A tyrosine on a strand near the target's C-terminus meets the binder at close quarters: in the starting model, an arginine, a leucine and another tyrosine all lean against it. The target is a peptidase A2 domain-containing protein from Candidatus Pacearchaeota, possibly just one domain of it, and its partner is a 67-residue minibinder. Nothing here has been tested at the bench; every structure and every effect on binding is a computed prediction.

Target sequence: MEVYEFAGDLRVMAHFILRVEELSRFVPINAIVDTGSPITLIGPLDTKKMRISKIQLKKLDGRHKPVNIGGGKIKTKIIEKSKLKFGNEFEVEMPVEIPIEDEDNPTQPSLLGVDFMLTTKAKLFFDPHKKEAYFEIED

Starting binder: GKDTRRIYLDAGFVVAFDVPGMDTKEEANAYHEKYSKAYKIAREKLESGEVKSRAEAAKLFLKLLNQ

Folding the sequences together gives this model.
């Protein structure tokens, strides 16, 4: 299991398992929690793990316009029905987006965006002094 | 009152971008358990001061995760 880290830099990361019903893979994702992103983006490296065929990719709808994701614009396709599983007890079904051609950033991290927070009504708490972060969701 | 739940997040010492995809639910669940245990141990040791830096906590986490 090969991983890399942003050595010493403080980031808020979410860990979840991504499942798309049409695909046979469970994909572990470490995503940056990004209030500057309106979308939840599966980065190029994580997208490869999904093993999406060219035929499957052609069936996905693209956005008419690139999406602003904090640091730039990116053109995406939308996977309308994905399951994001956090630990053993919380799961949400929501759209996620994958980058497509003309992509200049092959190491773009996966992002857990504002769409997740709106869908789940989650509040983000982050205390960098205590090195503590969590979503709080009312049942 | 209403019940609330918390989803604890990694506060910036571990990023794992190249973890393989998994073919079964059982493998995915096992990975979740291993990740959660490793993170909890590393986080607790960082909080207690037994581990002195985020870089060392990340190193410990990766060691535990690769066991």
């Amino acid at each position: 299991m090969e991983v890399y880290e942003f050595a010493g830099d403080l980031r808020v990361m979410a860990h979840f398992i991504l499942r798309v019903e049409e695909l046979s893979r469970f994909v572990p994702i470490n995503a940056i929690v990004d209030t500057g992103s309106p979308i939840t983006l599966i980065g190029p490296l994580d997208t490869k793990k999904m093993r999406i065929s060219k035929i499957q990719l052609k069936k996905l709808d693209g956005r008419h316009k690139p999406v602003n994701i904090g640091g730039g614009k990116i053109k995406t396709k939308i996977i309308e029905k994905s399951k994001l599983k956090f630990g053993n007890e919380f799961e949400v079904e929501m759209p996620v987006e994958i980058p497509i051609e003309d992509e200049d950033n092959p190491t773009q991290p996966s992002l857990l965006g504002v769409d997740f927070m709106l869908t789940t009504k989650a509040k983000l708490f982050f205390d960098p002094h205590k090195k503590e972060a969590y979503f709080e969701i009312e049942d | 009152g209403k019940d609330t739940r918390r989803i604890y997040l990694d506060a910036g010492f571990v990023v794992a971008f190249d973890v393989p995809g998994m073919d079964t639910k059982e493998e995915a669940n096992a990975y979740h358990e291993k990740y959660s245990k490793a993170y909890k141990i590393a986080r607790e040791k960082l909080e207690s001061g037994e581990v002195k830096s985020r870089a060392e906590a990340a190193k410990l986490f990766l060691k535990l995760l690769n066991q």

Each candidate makes substitutions in the parent sequence, the best binder so far, and they are carried forward only if it ranks better.

Candidate 1 combines F13D and V19L, and it ranks worse. Binder F13 has no stable partner, while aspartate there brushes target D9 and L10, bringing acid near acid. Leucine at binder position 19 keeps valine's contact with target P28 and backbone hydrogen bond to K49, but loses target M1. Either loop change could be responsible.

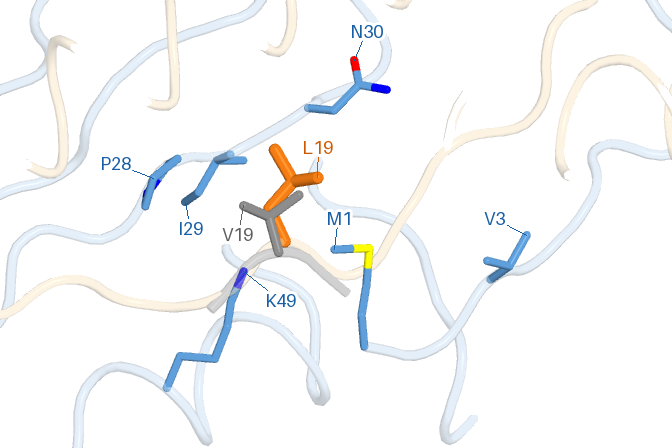
V19L, with the old side chain gray, the new one orange, and target residues including M1, P28 and K49 blue. The close-ups each come from a single predicted structure, whose polar contacts are dashed; the description keeps to bonds found in a majority of the models.

With R6I and Y35Q, candidate 2 is expected to be a far weaker binder. In the parent, strand residue R6 hydrogen-bonds to that target tyrosine, Y134, and forms a salt bridge with target E136. Binder Y35, on the first helix, rests on target H15 and hydrogen-bonds to N30. Isoleucine gives up the charge and glutamine the ring, but the candidate cannot be placed reliably, so its contacts are unknown.

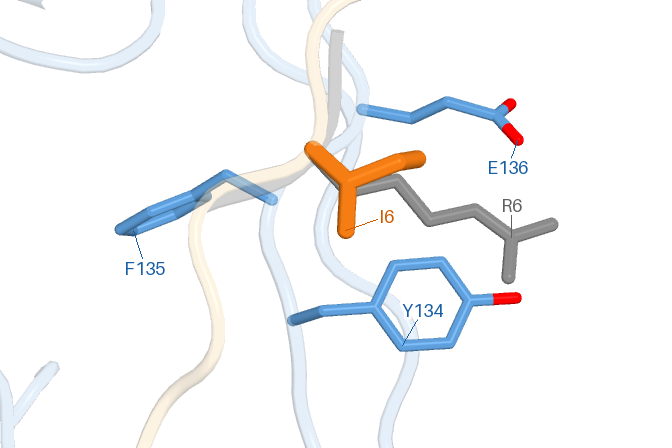
R6I beside target Y134, F135 and E136.

Candidate 3 brings A16R and H32Y, and the modelled interface improves greatly. On the binder's second strand, A16 only grazes the target; arginine reaches a salt bridge with target E5, touches P109 and hydrogen-bonds to the T107 backbone. On the helix, tyrosine keeps histidine's contacts with target F16, I17 and G87 and adds H15 and F86, giving up a hydrogen bond to the K85 backbone. Charge pairing and broader aromatic packing may both help, and both substitutions enter the parent sequence.

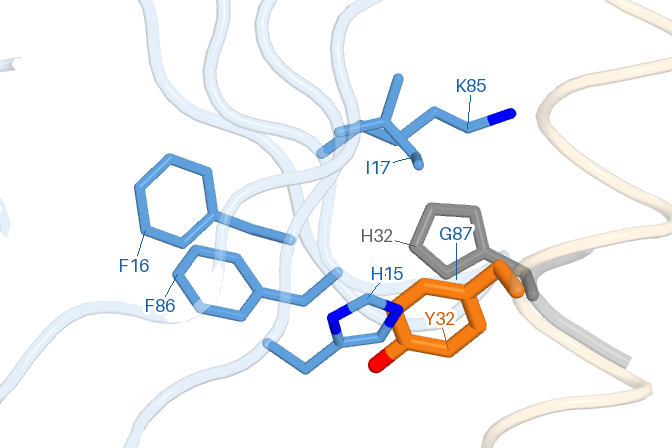
H32Y among target H15, F16, I17, F86 and G87.

G1D and Y32K, in candidate 4, are predicted to be strongly deleterious. The binder's first residue merely loses a glancing contact with target D139. Lysine at binder position 32 retains only target I17 from the tyrosine's patch and sits near the positive K85. Lost packing and repulsion make it the likelier culprit.

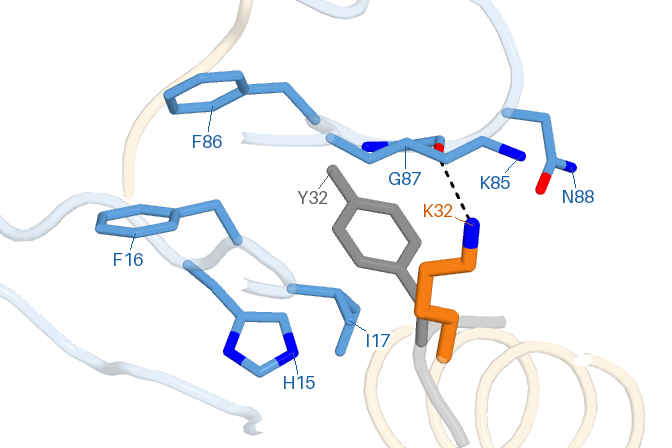
Y32K with target H15, I17, K85 and F86.

Candidate 5 carries V14A alone and ranks better. Valine in this binder loop touches target R11 and M13, whereas alanine settles against F6 and M13. The smaller side chain may let the loop seat differently, and binder R54 also picks up target L10. V14A joins the parent sequence.

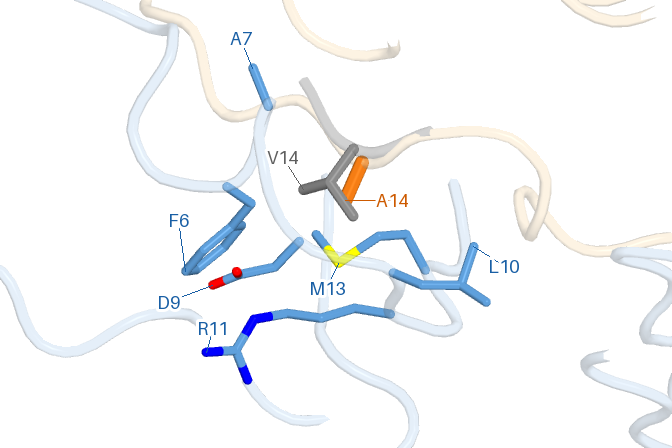
V14A near target F6, R11 and M13.

The pairing of R5Y and R43Q in candidate 6 is predicted to be neutral, so the parent stands. Tyrosine gives up binder R5's salt bridge to target D139 and hydrogen bond to E89, but keeps the packing on F90 and backbone pairing with I137. Glutamine at binder position 43 preserves a hydrogen bond to the target K131 backbone. Either these charges matter little or new contacts offset their loss.

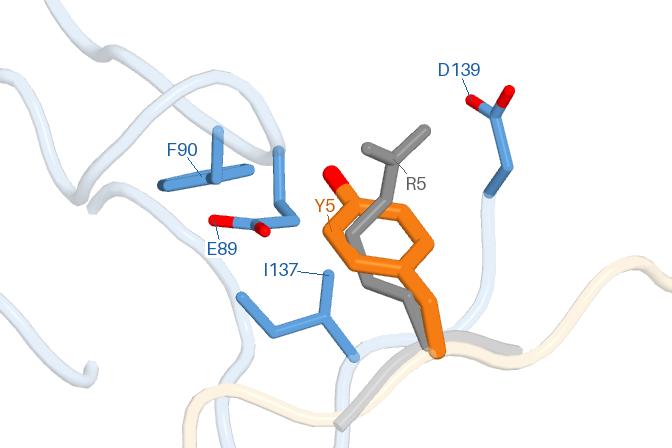
R5Y alongside target E89, F90, I137 and D139.

Candidate 7 makes R6E and A11L, and the modelled interface deteriorates sharply. Glutamate still lies against target Y134, but faces E136 with a like charge where arginine had a salt bridge. Leucine extends alanine's contacts with target K131 and E132 to V12, F126 and A133. The charge reversal is a plausible cause, though leucine's extra contacts could also mean crowding.

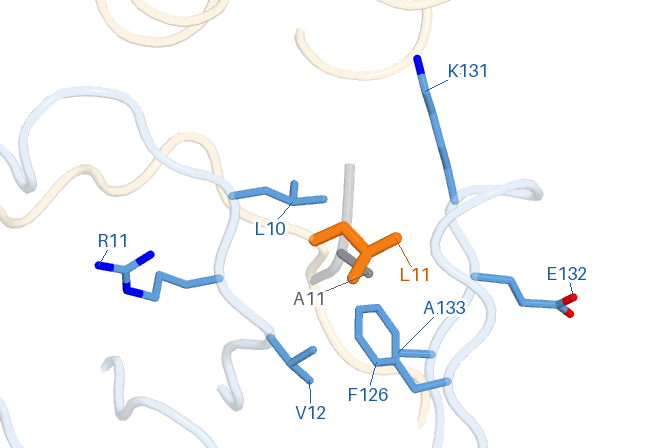
A11L amid target V12, F126, K131, E132 and A133.

Y8I and V19L, together in candidate 8, are predicted to impair binding. Binder Y8 lies against target Y134, which isoleucine hardly reaches, suggesting that a broad ring suits this spot. Leucine at binder position 19 trades target P28 for M1. Both candidates containing V19L have fared worse, but neither isolates it.

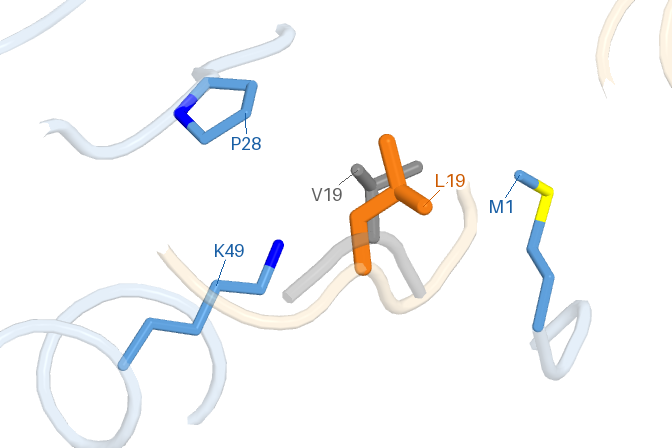
V19L next to target M1, P28 and K49.

Candidate 9 is the single reversion R16A, expected to be a weaker binder. Alanine still pairs with the target's strand, now at Y4, and touches F6, but the salt bridge to target E5 and the contacts with T107 and P109 disappear. Arginine therefore contributes in its own right, probably through both charge and reach.

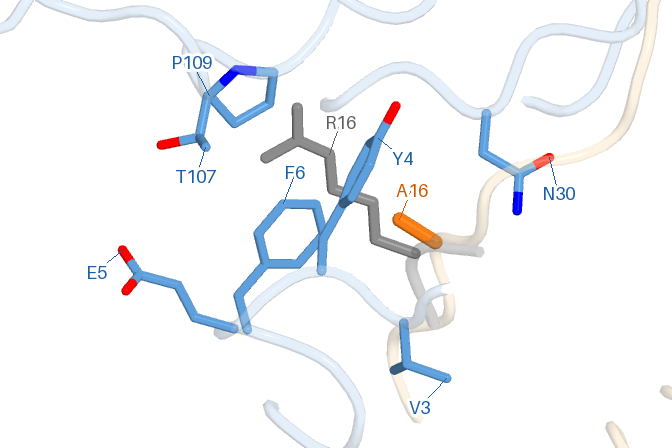
R16A with target Y4, E5, F6, T107 and P109.

D10S makes candidate 10 rank worse. Aspartate and serine both touch target M13 and pair with its backbone, so the local contacts do not explain the result. Farther away, binder Y35 loses its packing against target N30.

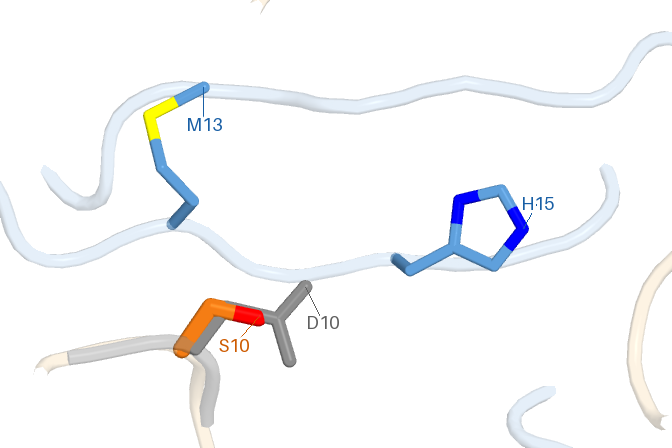
D10S beside target M13 and H15.

Candidate 11, with I7E and Y32F, is predicted to impair binding severely. Binder I7 nestles among target F86, F90 and I137; glutamate keeps the backbone pairing with F135 but touches only F90 in that group. Putting a charge in such an oily site is probably costly. Phenylalanine at binder position 32 covers much of tyrosine's patch, yet loses target H15 and a hydrogen bond to the G87 backbone, so it may share the blame.

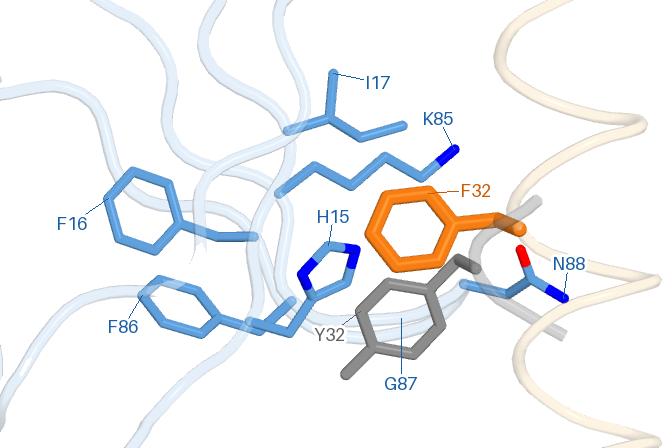
Y32F among target H15, F16, I17, F86 and G87.

With K59E in candidate 12, the ranking is essentially unchanged and the parent is retained. Neither side chain makes a lasting target contact from this position on the binder's second helix, which may be why reversing the charge is tolerated.

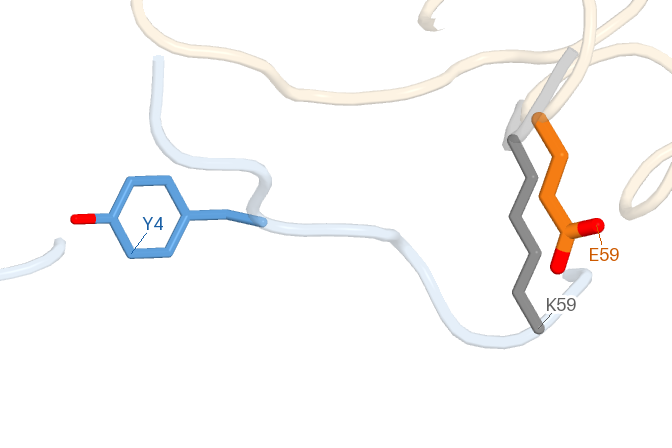
K59E shown with target Y4.

Candidate 13 pairs L9M with D18I and is predicted to be deleterious. Methionine meets the same target residues as leucine, including V12, V33 and F135. Isoleucine exchanges binder D18's salt bridge to target K49 for packing on Y4, L45 and K49 and a backbone hydrogen bond with E2. The lost charge pair may outweigh those gains, or flexible methionine may fit less snugly.

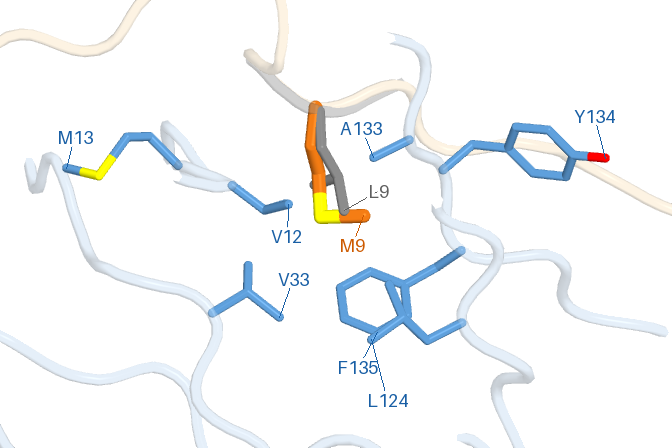
L9M surrounded by target V12, V33, A133, Y134 and F135.

R5F and R16A make up candidate 14, whose modelled interface deteriorates. Phenylalanine keeps target F90 and the backbone pairing with I137 but forfeits the D139 salt bridge. Alanine is left touching only target F6. Since R16A is unfavorable alone, it could account for the decline without much effect from R5F.

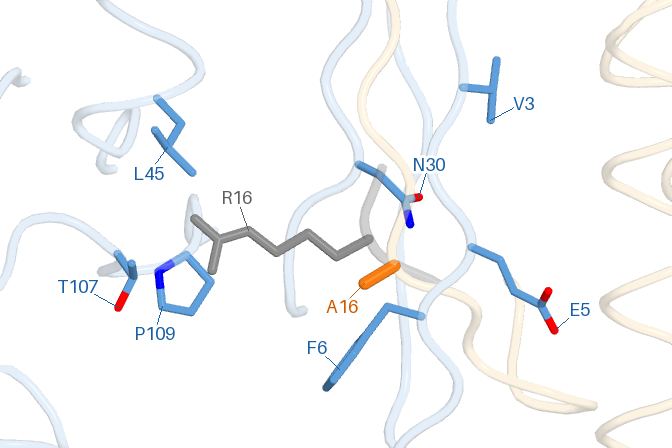
R16A near target E5, F6, T107 and P109.

Candidate 15 combines R5F with L9F and ranks far worse. No dependable bound arrangement emerges, so only the parent's contacts offer clues. Binder L9 fits among target V12, A14, V33 and F135 while its backbone pairs with A133, and a rigid ring may be too bulky there. R5F allowed a bound model in the previous candidate, which casts suspicion on L9F without proving it.

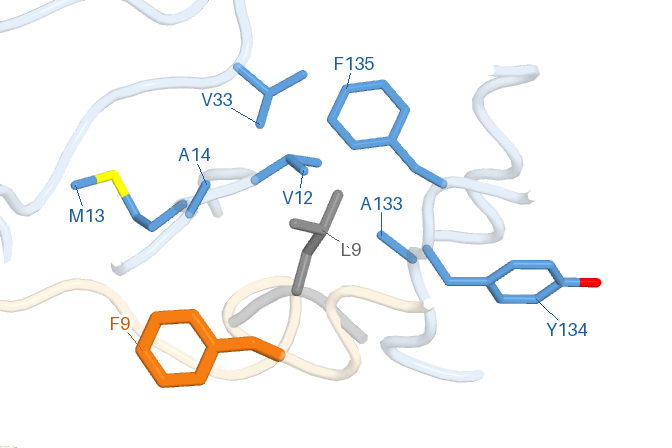
L9F amid target V12, A14, V33 and F135.

A14V and Y39F, in candidate 16, are predicted to be beneficial, and both pass into the parent sequence. Where alanine touched target F6 and M13, the restored valine lies against L10 and R11 and forms backbone hydrogen bonds with A7 and G8. Binder F13 also pairs with target A7. Neither ring at binder position 39 has a steady target partner, yet Y39F is all that separates this design from the lower-ranked candidate 3. It may act indirectly, shifting the binder so that the valine loop fits better.

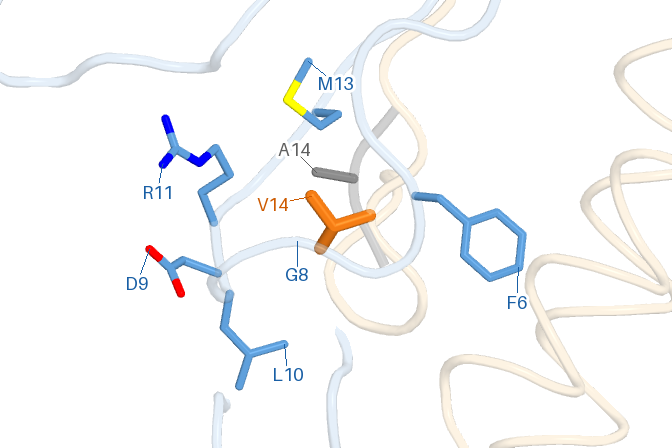
A14V with target F6, G8, L10, R11 and M13.

Candidate 17 introduces A11V and is expected to be a much weaker binder. Valine keeps alanine's contacts with target F126, E132 and A133 and adds K131, but binder F13 and V14 lose their backbone hydrogen bonds to the target's A7–G8 loop. The added bulk seems to push the binder loop out of place, a reading consistent with the poor showing of the A11L candidate.

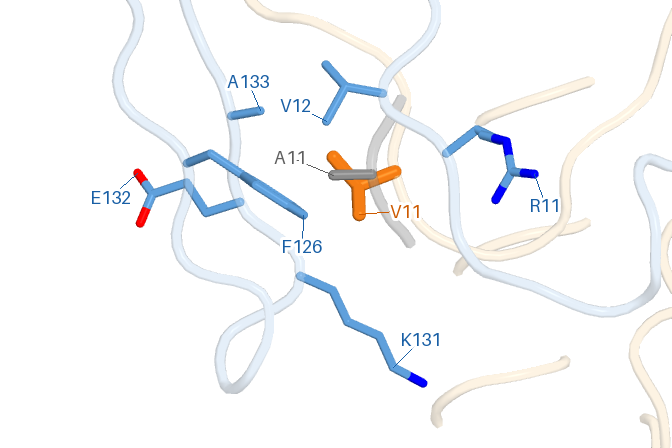
A11V beside target F126, K131, E132 and A133.

The best design overall is candidate 16, which ranks far better than the start and has a confidently modelled interface. It carries A16R, H32Y and Y39F, with position 14 back at its original valine.

Final binder: GKDTRRIYLDAGFVVRFDVPGMDTKEEANAYYEKYSKAFKIAREKLESGEVKSRAEAAKLFLKLLNQ

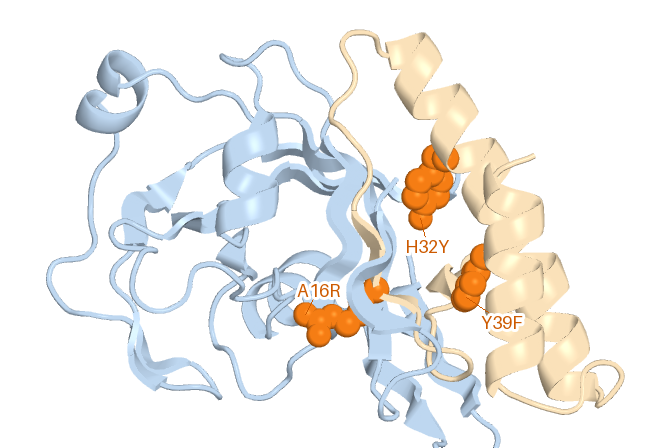
The final complex, with the target pale blue, the binder pale orange, and side chains that differ from the start as orange spheres.

For this target, the predictions favor a binder that pairs its backbone with both ends of the target chain, along A133 to D139 and E2 to G8. The clearest side-chain preferences are a long, positive arginine at binder position 16 facing target E5, a small alanine at 11 and, for less obvious reasons, aspartate at 10. Paired substitutions also point to tyrosine at 32 on the patch around target I17 and F86, aliphatic residues at 7 and 9, and an aromatic ring at 8 against target Y134. They likewise support keeping binder R6 and D18 opposite target E136 and K49. Phenylalanine at 39 appears to help indirectly, with valine at 14.

The changes to avoid, on the same computed evidence, are extra bulk at binder position 11 and probably 9, charges on the hydrophobic patches met by 7 and 32, and an acid facing target E136. Additional contacts are a poor bargain when they appear to cost backbone pairing nearby.